Engineer: The target is a PqqD family protein from an unclassified Anderseniella, possibly a single domain of it: MSQQNIKSDSILIRTSQLPAAELGPDDTVLLDAERGVYYGLEGPARQIWEKLGEETTLDDICNSLIKEYDVERAQCESDTRAFLGELIENGLVKVR

The starting binder is a nanobody (VHH): QVQLQESGGGLVQAGGSLRLSCAASGRTSSLFIIGWFRQAPGKEREFVTAIRWSSGSTNYADSVKGRFTISRDNAKNTAYLQMNSLKPEDTAVYYCAGIERNPNRRLLIFEYWGQGTQVTVSS

Where do they meet?

Analyst: The site spans target strands bearing L23, Y38, Y39 and G40, the acidic D27 and E42, and a helix carrying F83, E86, L87 and N90. The binder's CDR3 loop reaches both strands and helix, while its CDR2 lies by L23 and the acidic pair. Numbering is sequential along each chain and follows no antibody scheme. Every structure and binding effect here is computed, not measured.

Engineer: What does R52K, in the binder's CDR2, do?

Analyst: The predicted effect is positive, and this variant becomes the reference, the design that further mutations build on and are compared with. R52 forms salt bridges with target D27 and E42, whereas K52 has no stable partner. Elsewhere, binder R45 gains a hydrogen bond to target Y38 involving the backbone, and binder N59 meets target A21. The benefit may come from that resettling.

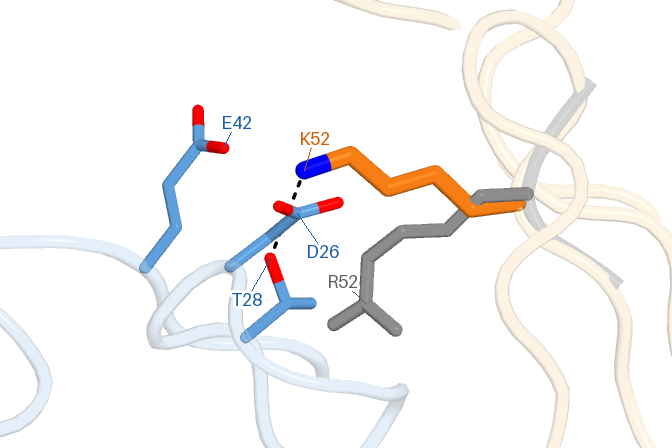
R52K near target D26, T28 and E42, with the old binder overlaid on the new pose, the old side chain gray, the new one orange and target residues blue. The close-ups each come from a single predicted structure, whose polar contacts are dashed; some don't hold up in repeat predictions, and the text doesn't count them.

Engineer: And K52Y at the same position?

Analyst: Its predicted effect is strongly negative, so K52 stays. The lysine has no lasting contact to lose, yet with tyrosine no reliable complex emerges. A bulky, uncharged ring may suit this acidic neighborhood less than a flexible, positive side chain.

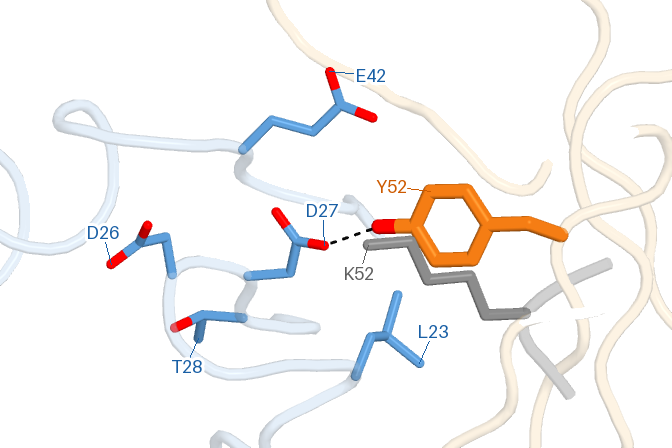
K52Y beside target L23, D26, D27, T28 and E42.

Engineer: How does R101E/R105A in CDR3 fare?

Analyst: The prediction is strongly negative. In the reference, binder R101 pairs with target E42 and R105 grazes target E86; the variant cannot be placed with confidence. A glutamate facing E42 would plausibly be repelled, though the paired change leaves each mutation's share unknown.

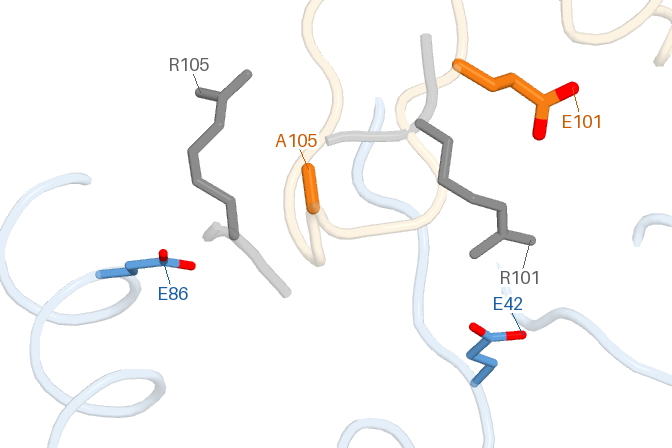
R101E/R105A with target E42 and E86.

Engineer: What about F110L, further along CDR3?

Analyst: That has a negative predicted effect. F110 rests against target Y38. Leucine does too, and adds a hydrogen bond between their backbones, but binder R45 loses its bond to Y38. An aromatic ring may be the better partner for this tyrosine, and the reference keeps it.

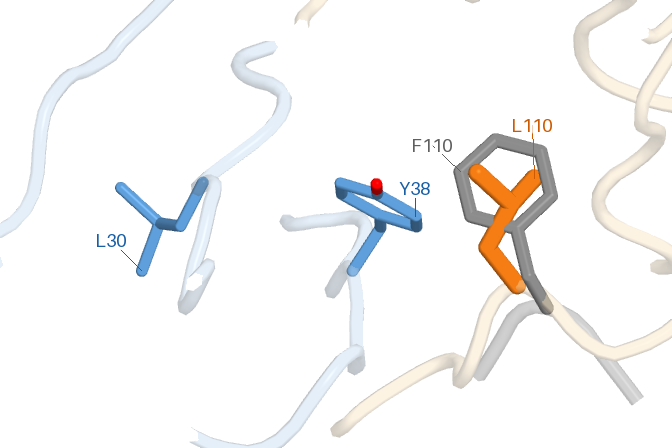
F110L next to target L30 and Y38.

Engineer: And isoleucine there, F110I?

Analyst: The predicted effect is strongly negative. Where phenylalanine lies against target Y38, isoleucine yields no trustworthy arrangement. It lacks the ring and also branches close to the backbone, which may explain why it fares worse than leucine.

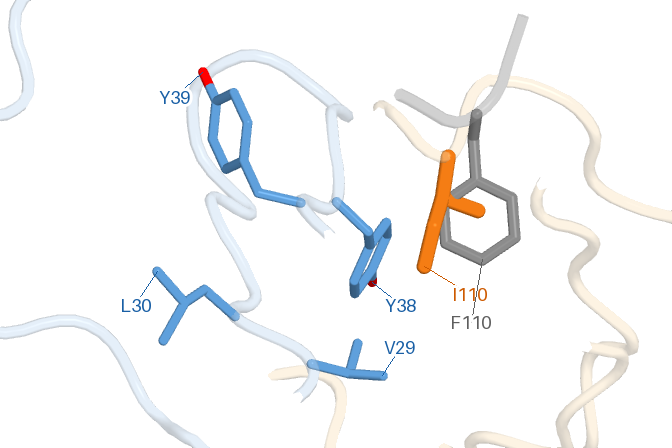
F110I among target V29, L30, Y38 and Y39.

Engineer: What comes of K52Y/L107S, spanning CDR2 and CDR3?

Analyst: A strongly negative prediction, with no dependable pose. Binder L107 normally nestles among target Y39, F83, E86, L87, N90 and L92, and a small polar serine would probably leave that largely hydrophobic pocket unfilled. K52Y is already very damaging alone, however, so this variant cannot establish the cost of L107S.

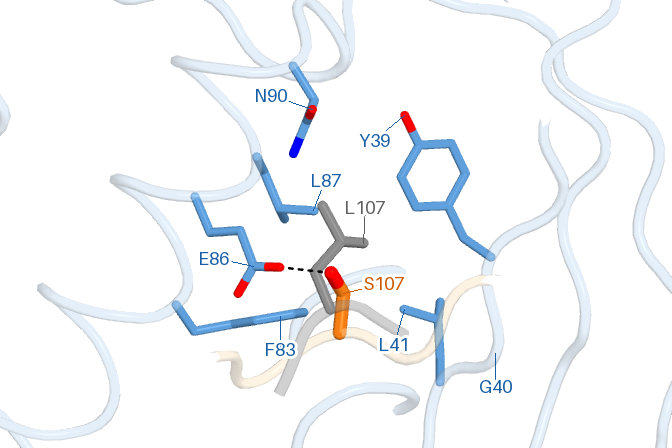
L107S with target Y39, F83, E86, L87 and N90 among the surrounding residues.

Engineer: What does L108I in CDR3 give?

Analyst: Its effect is predicted to be strongly negative. Binder L108 lies against target G40, and their backbones share a hydrogen bond. The isoleucine variant has no convincing placement to inspect, but moving the branch nearer the main chain could crowd that close pairing.

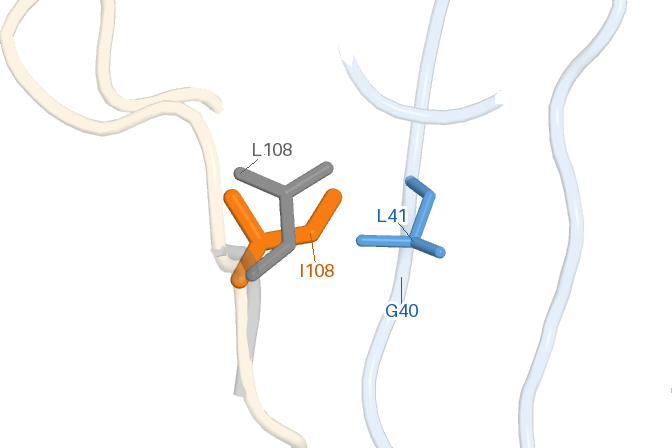
L108I beside target G40 and L41.

Engineer: How about N59S in CDR2?

Analyst: The predicted effect is positive, and S59 joins K52 in the reference. Asparagine contacts target A21 and E22 and hydrogen-bonds to the E22 backbone. Serine keeps that bond while sitting against A21 and L23. A smaller polar group seems to fit this strand more comfortably.

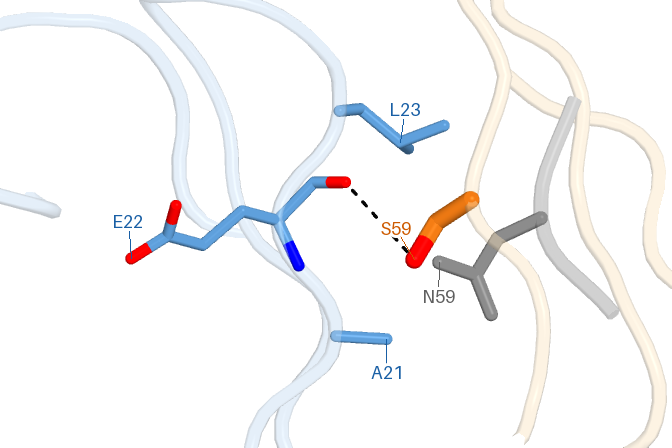
N59S along target A21, E22 and L23.

Engineer: What happens with R105G in CDR3?

Analyst: The prediction comes out strongly negative. Arginine and glycine alike only brush target E86, so the local contact does not explain it. Farther off, binder F32 loses target D27 and binder S59 loses target A21. Glycine may loosen the loop, or the positive charge may matter near this acidic surface.

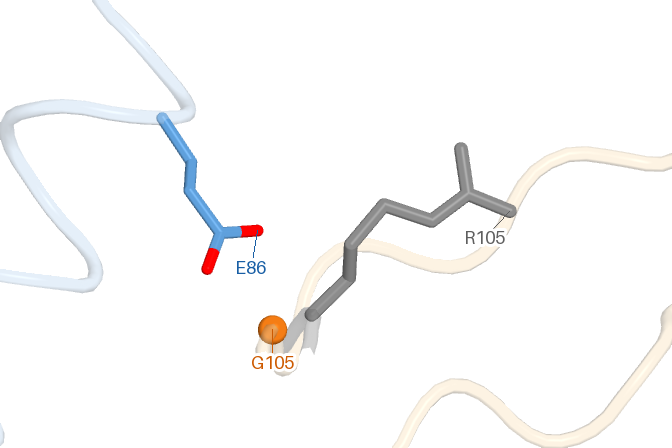
R105G near target E86.

Engineer: And S59W/F110K, in CDR2 and CDR3?

Analyst: Together they have a strongly negative predicted effect. W59 retains target A21 but gives up L23 and the bond to E22. F110, which in this reference contacts target V29 and Y38 and pairs with the Y38 backbone, becomes a lysine that merely skims G36, V37 and Y38. Binder R45 also loses its Y38 bond, and new contacts from binder I99 to Y38 and L108 to E42 do not compensate. Either mutation could be responsible.

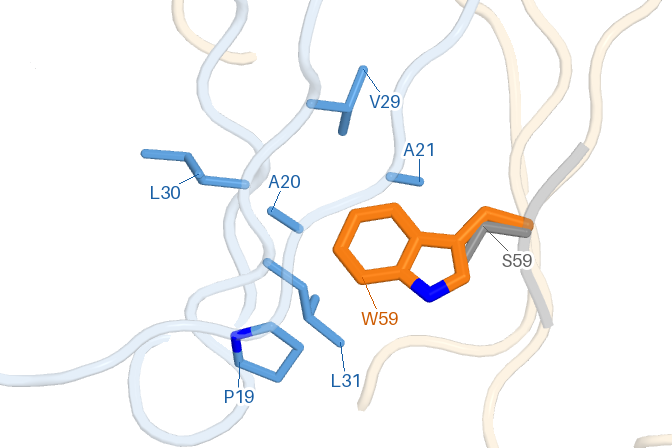
S59W near target residues including A21, V29 and L31, with the old binder overlaid on the new pose.

Engineer: What is the result of L107R in CDR3?

Analyst: Strongly negative, by prediction. Leucine occupies the pocket between target Y39 and the helix, while the arginine variant has no credible docked position. Although target E86 is close, burying a long, charged side chain among F83, L87 and L92 is probably too costly.

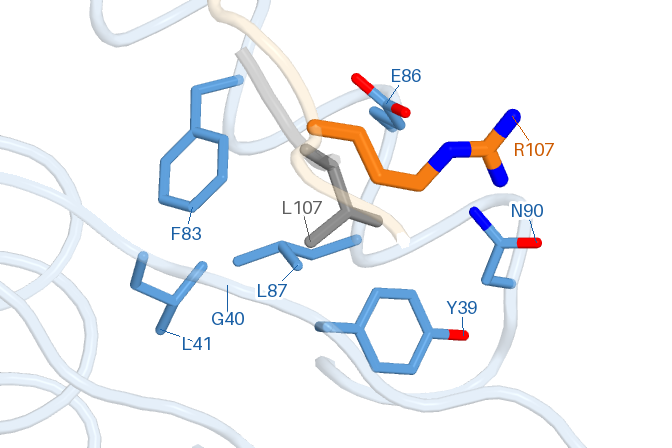
L107R amid target residues including Y39, F83, E86, L87 and N90.

Engineer: Turning to CDR1, what does F32K do?

Analyst: It has a negative predicted effect. F32 lies against target D27 and E42. Lysine forms salt bridges with them, but binder R101 loses its own bridge to E42. The new charge may simply compete with an existing partner while sacrificing the ring's broad surface.

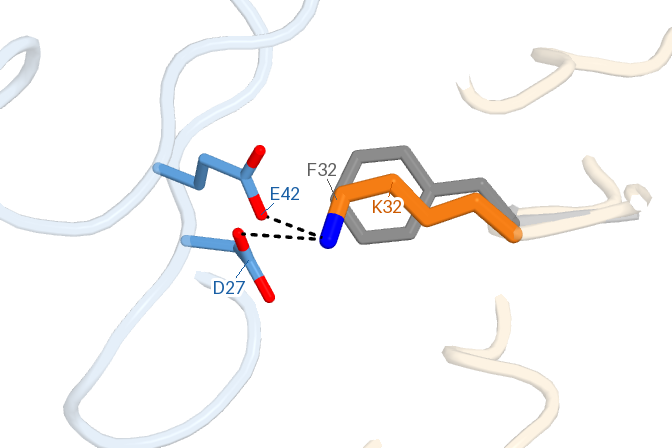
F32K facing target D27 and E42.

Engineer: How does A50H/S59A in CDR2 compare?

Analyst: The predicted effect is negative. A50 touches target L23, whereas histidine finds no regular partner. A59 keeps L23 but loses A21 and the bond to E22. Around them, binder F47 trades target L31 for L23 and L108 gains E42, while binder F32 and I33 lose D27 and L23, respectively. Added bulk or the missing hydroxyl could be the cause.

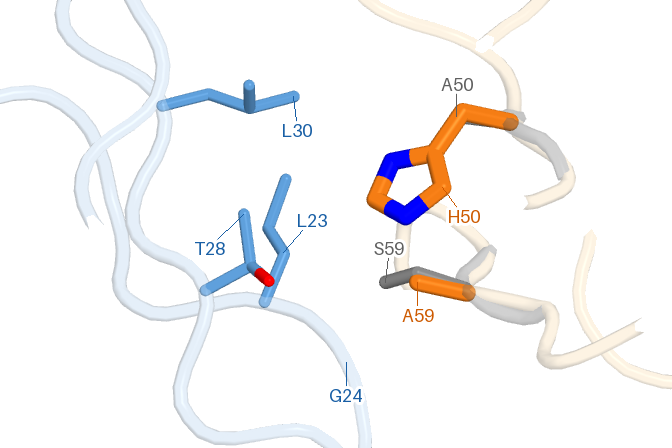
A50H/S59A near target L23, G24, T28 and L30, with the old binder overlaid on the new pose.

Engineer: What about S29D in CDR1?

Analyst: Here the prediction is positive, and D29 enters the reference. Neither serine nor aspartate is in sustained contact with the target, so contacts do not explain the gain. An influence on the loop's shape is possible, but speculative.

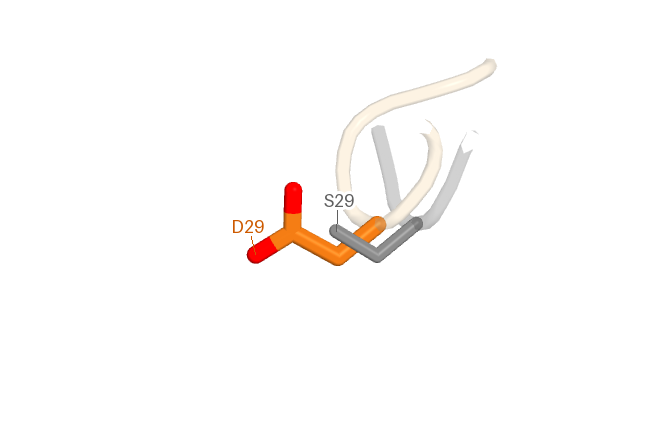
S29D, with no target residue near enough to be drawn.

Engineer: What does F110L do on this reference?

Analyst: Its predicted effect is now strongly negative. Leucine preserves both the packing and the backbone bond with target Y38 but no longer reaches target V29, which binder I33 picks up. This suggests that the larger ring matters even when the backbones stay paired, and that a mutation's cost depends on the surrounding design.

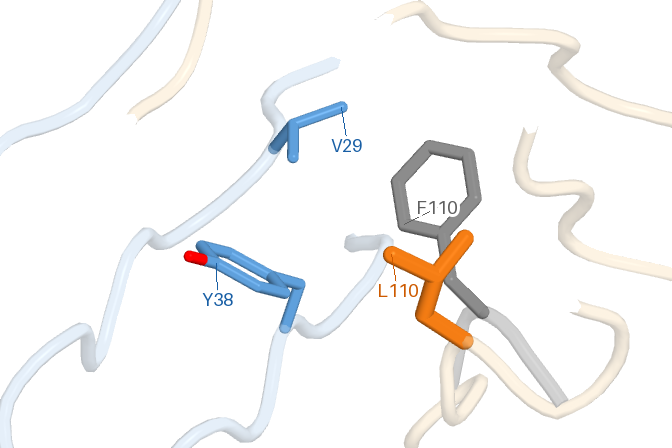
F110L with target V29 and Y38.

Engineer: And S59L in CDR2?

Analyst: The prediction is strongly negative. Leucine contacts target A21, E22 and V29, but lacks serine's L23 contact and its bond to the E22 backbone. Binder K52 gains L23, while binder F47, A50 and F110 lose A21, L23 and V29, respectively. A larger, nonpolar side chain here appears to forfeit the bond and disturb its neighbors.

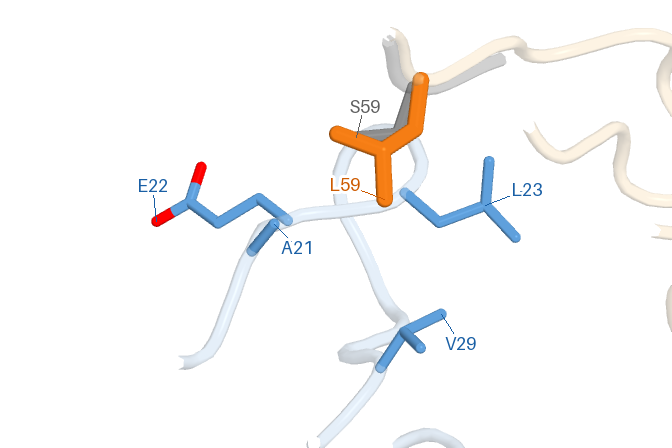
S59L against target A21, E22, L23 and V29.

Engineer: What follows from S57N/I109P, in CDR2 and CDR3?

Analyst: A positive predicted effect, so both pass into the reference. S57 only grazes target L23 and G24, whereas asparagine settles against them. Proline keeps isoleucine's contact with target Y39. Binder K52 gains a salt bridge to E42, although A50 loses L23, L107 loses F83, and R105 loses a bridge it has to E86 in the preceding reference. Closer CDR2 packing or a stiffer CDR3 could help, and neither is isolated.

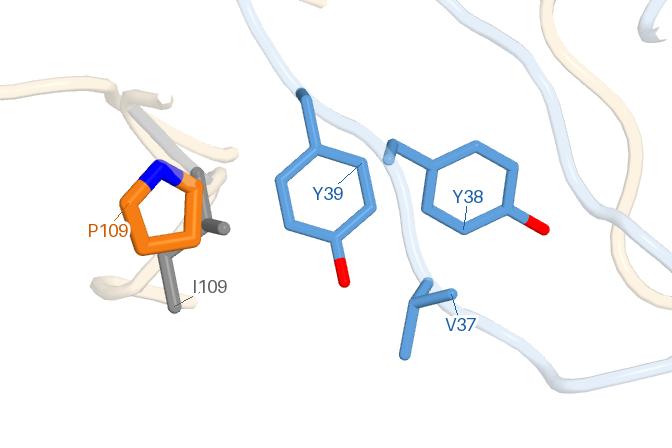
I109P beside target V37, Y38 and Y39.

Engineer: How does K52Y/N57L in CDR2 turn out?

Analyst: The predicted effect is strongly negative. K52 by now bridges to target D27 and E42, and N57 lies against L23 and G24; with both replaced, the binder's position is uncertain. Losing the charge is a plausible cause, consistent with K52Y alone, but leucine may contribute.

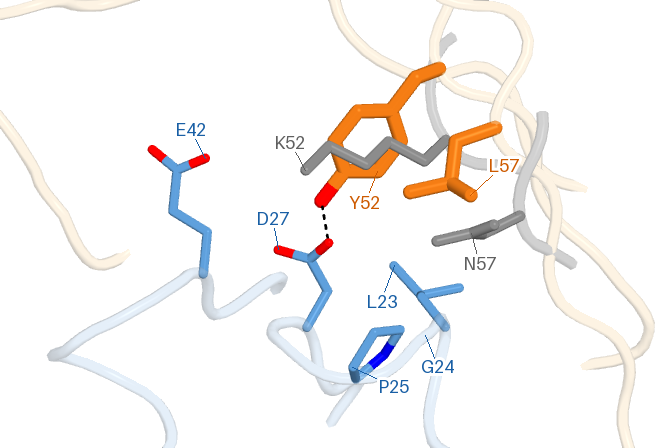
K52Y/N57L with target L23, G24, P25, D27 and E42.

Engineer: And F110G in CDR3?

Analyst: That gives a strongly negative prediction. Glycine retains the backbone bond to target Y38 but has no side chain to cover V29 and Y38. Binder F37, E44 and A97 gain contacts with target L31, A33 and Y38, respectively, while R45 loses its Y38 bond, F47 loses L31, and K52 loses its E42 bridge. Backbone pairing apparently cannot stand in for the ring.

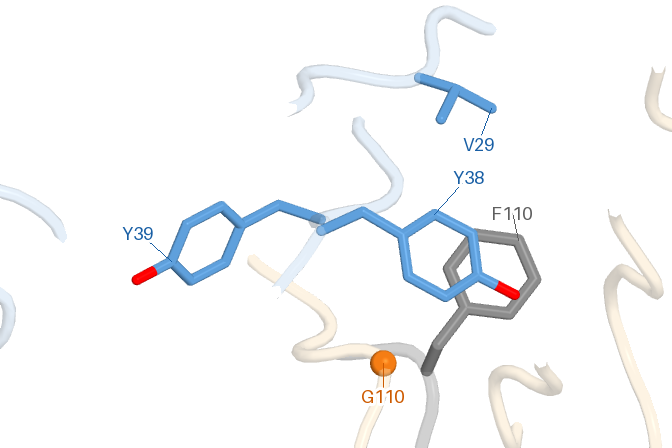
F110G near target V29, Y38 and Y39.

Engineer: Which design is best overall?

Analyst: The one carrying S29D/R52K/S57N/N59S/I109P. Its predicted effect relative to the start is strongly positive, and its interface is modelled with confidence. Its sequence is: QVQLQESGGGLVQAGGSLRLSCAASGRTDSLFIIGWFRQAPGKEREFVTAIKWSSGNTSYADSVKGRFTISRDNAKNTAYLQMNSLKPEDTAVYYCAGIERNPNRRLLPFEYWGQGTQVTVSS

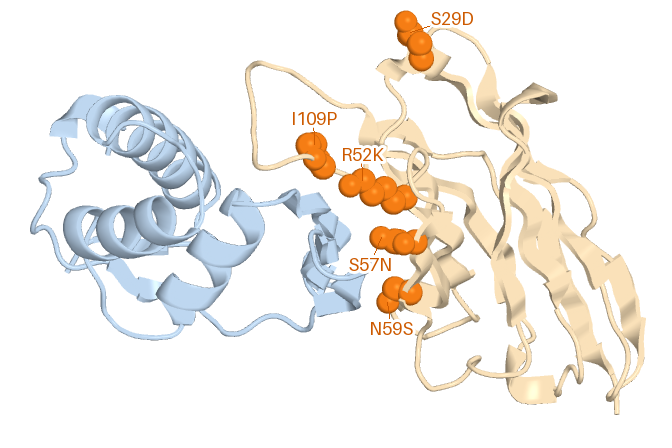
The whole final complex, with the target pale blue, the binder pale orange and side chains that differ from the start as orange spheres.

Engineer: So what does this target want from a binder?

Analyst: The predictions favor a CDR3 that combines hydrophobic packing with backbone pairing. That means leucine at 107 in the pocket between target Y39 and the helix, leucine at 108 along G40, and phenylalanine at 110 against V29 and Y38. Binder framework residues F37, R45 and W113 also gather around Y38.

They also favor positive side chains toward the target's acidic ones: K52 by D27 and E42, R101 by E42, and R105 by E86. Binder R106 pairs with D79, though no variant probes it. Along target A21 to G24, the preference is for a small hydrogen-bonding serine at 59, with asparagine at 57 supported only in combination with proline at 109. Aspartate at binder position 29 is favored without an evident contact.

The predictions argue against tyrosine at 52, bulky nonpolar residues at 59, glycine at 105, arginine at 107, isoleucine at 108, and giving up the ring at 32 or 110. A new salt bridge or hydrogen bond is no assurance of better predicted binding when it displaces an existing interaction.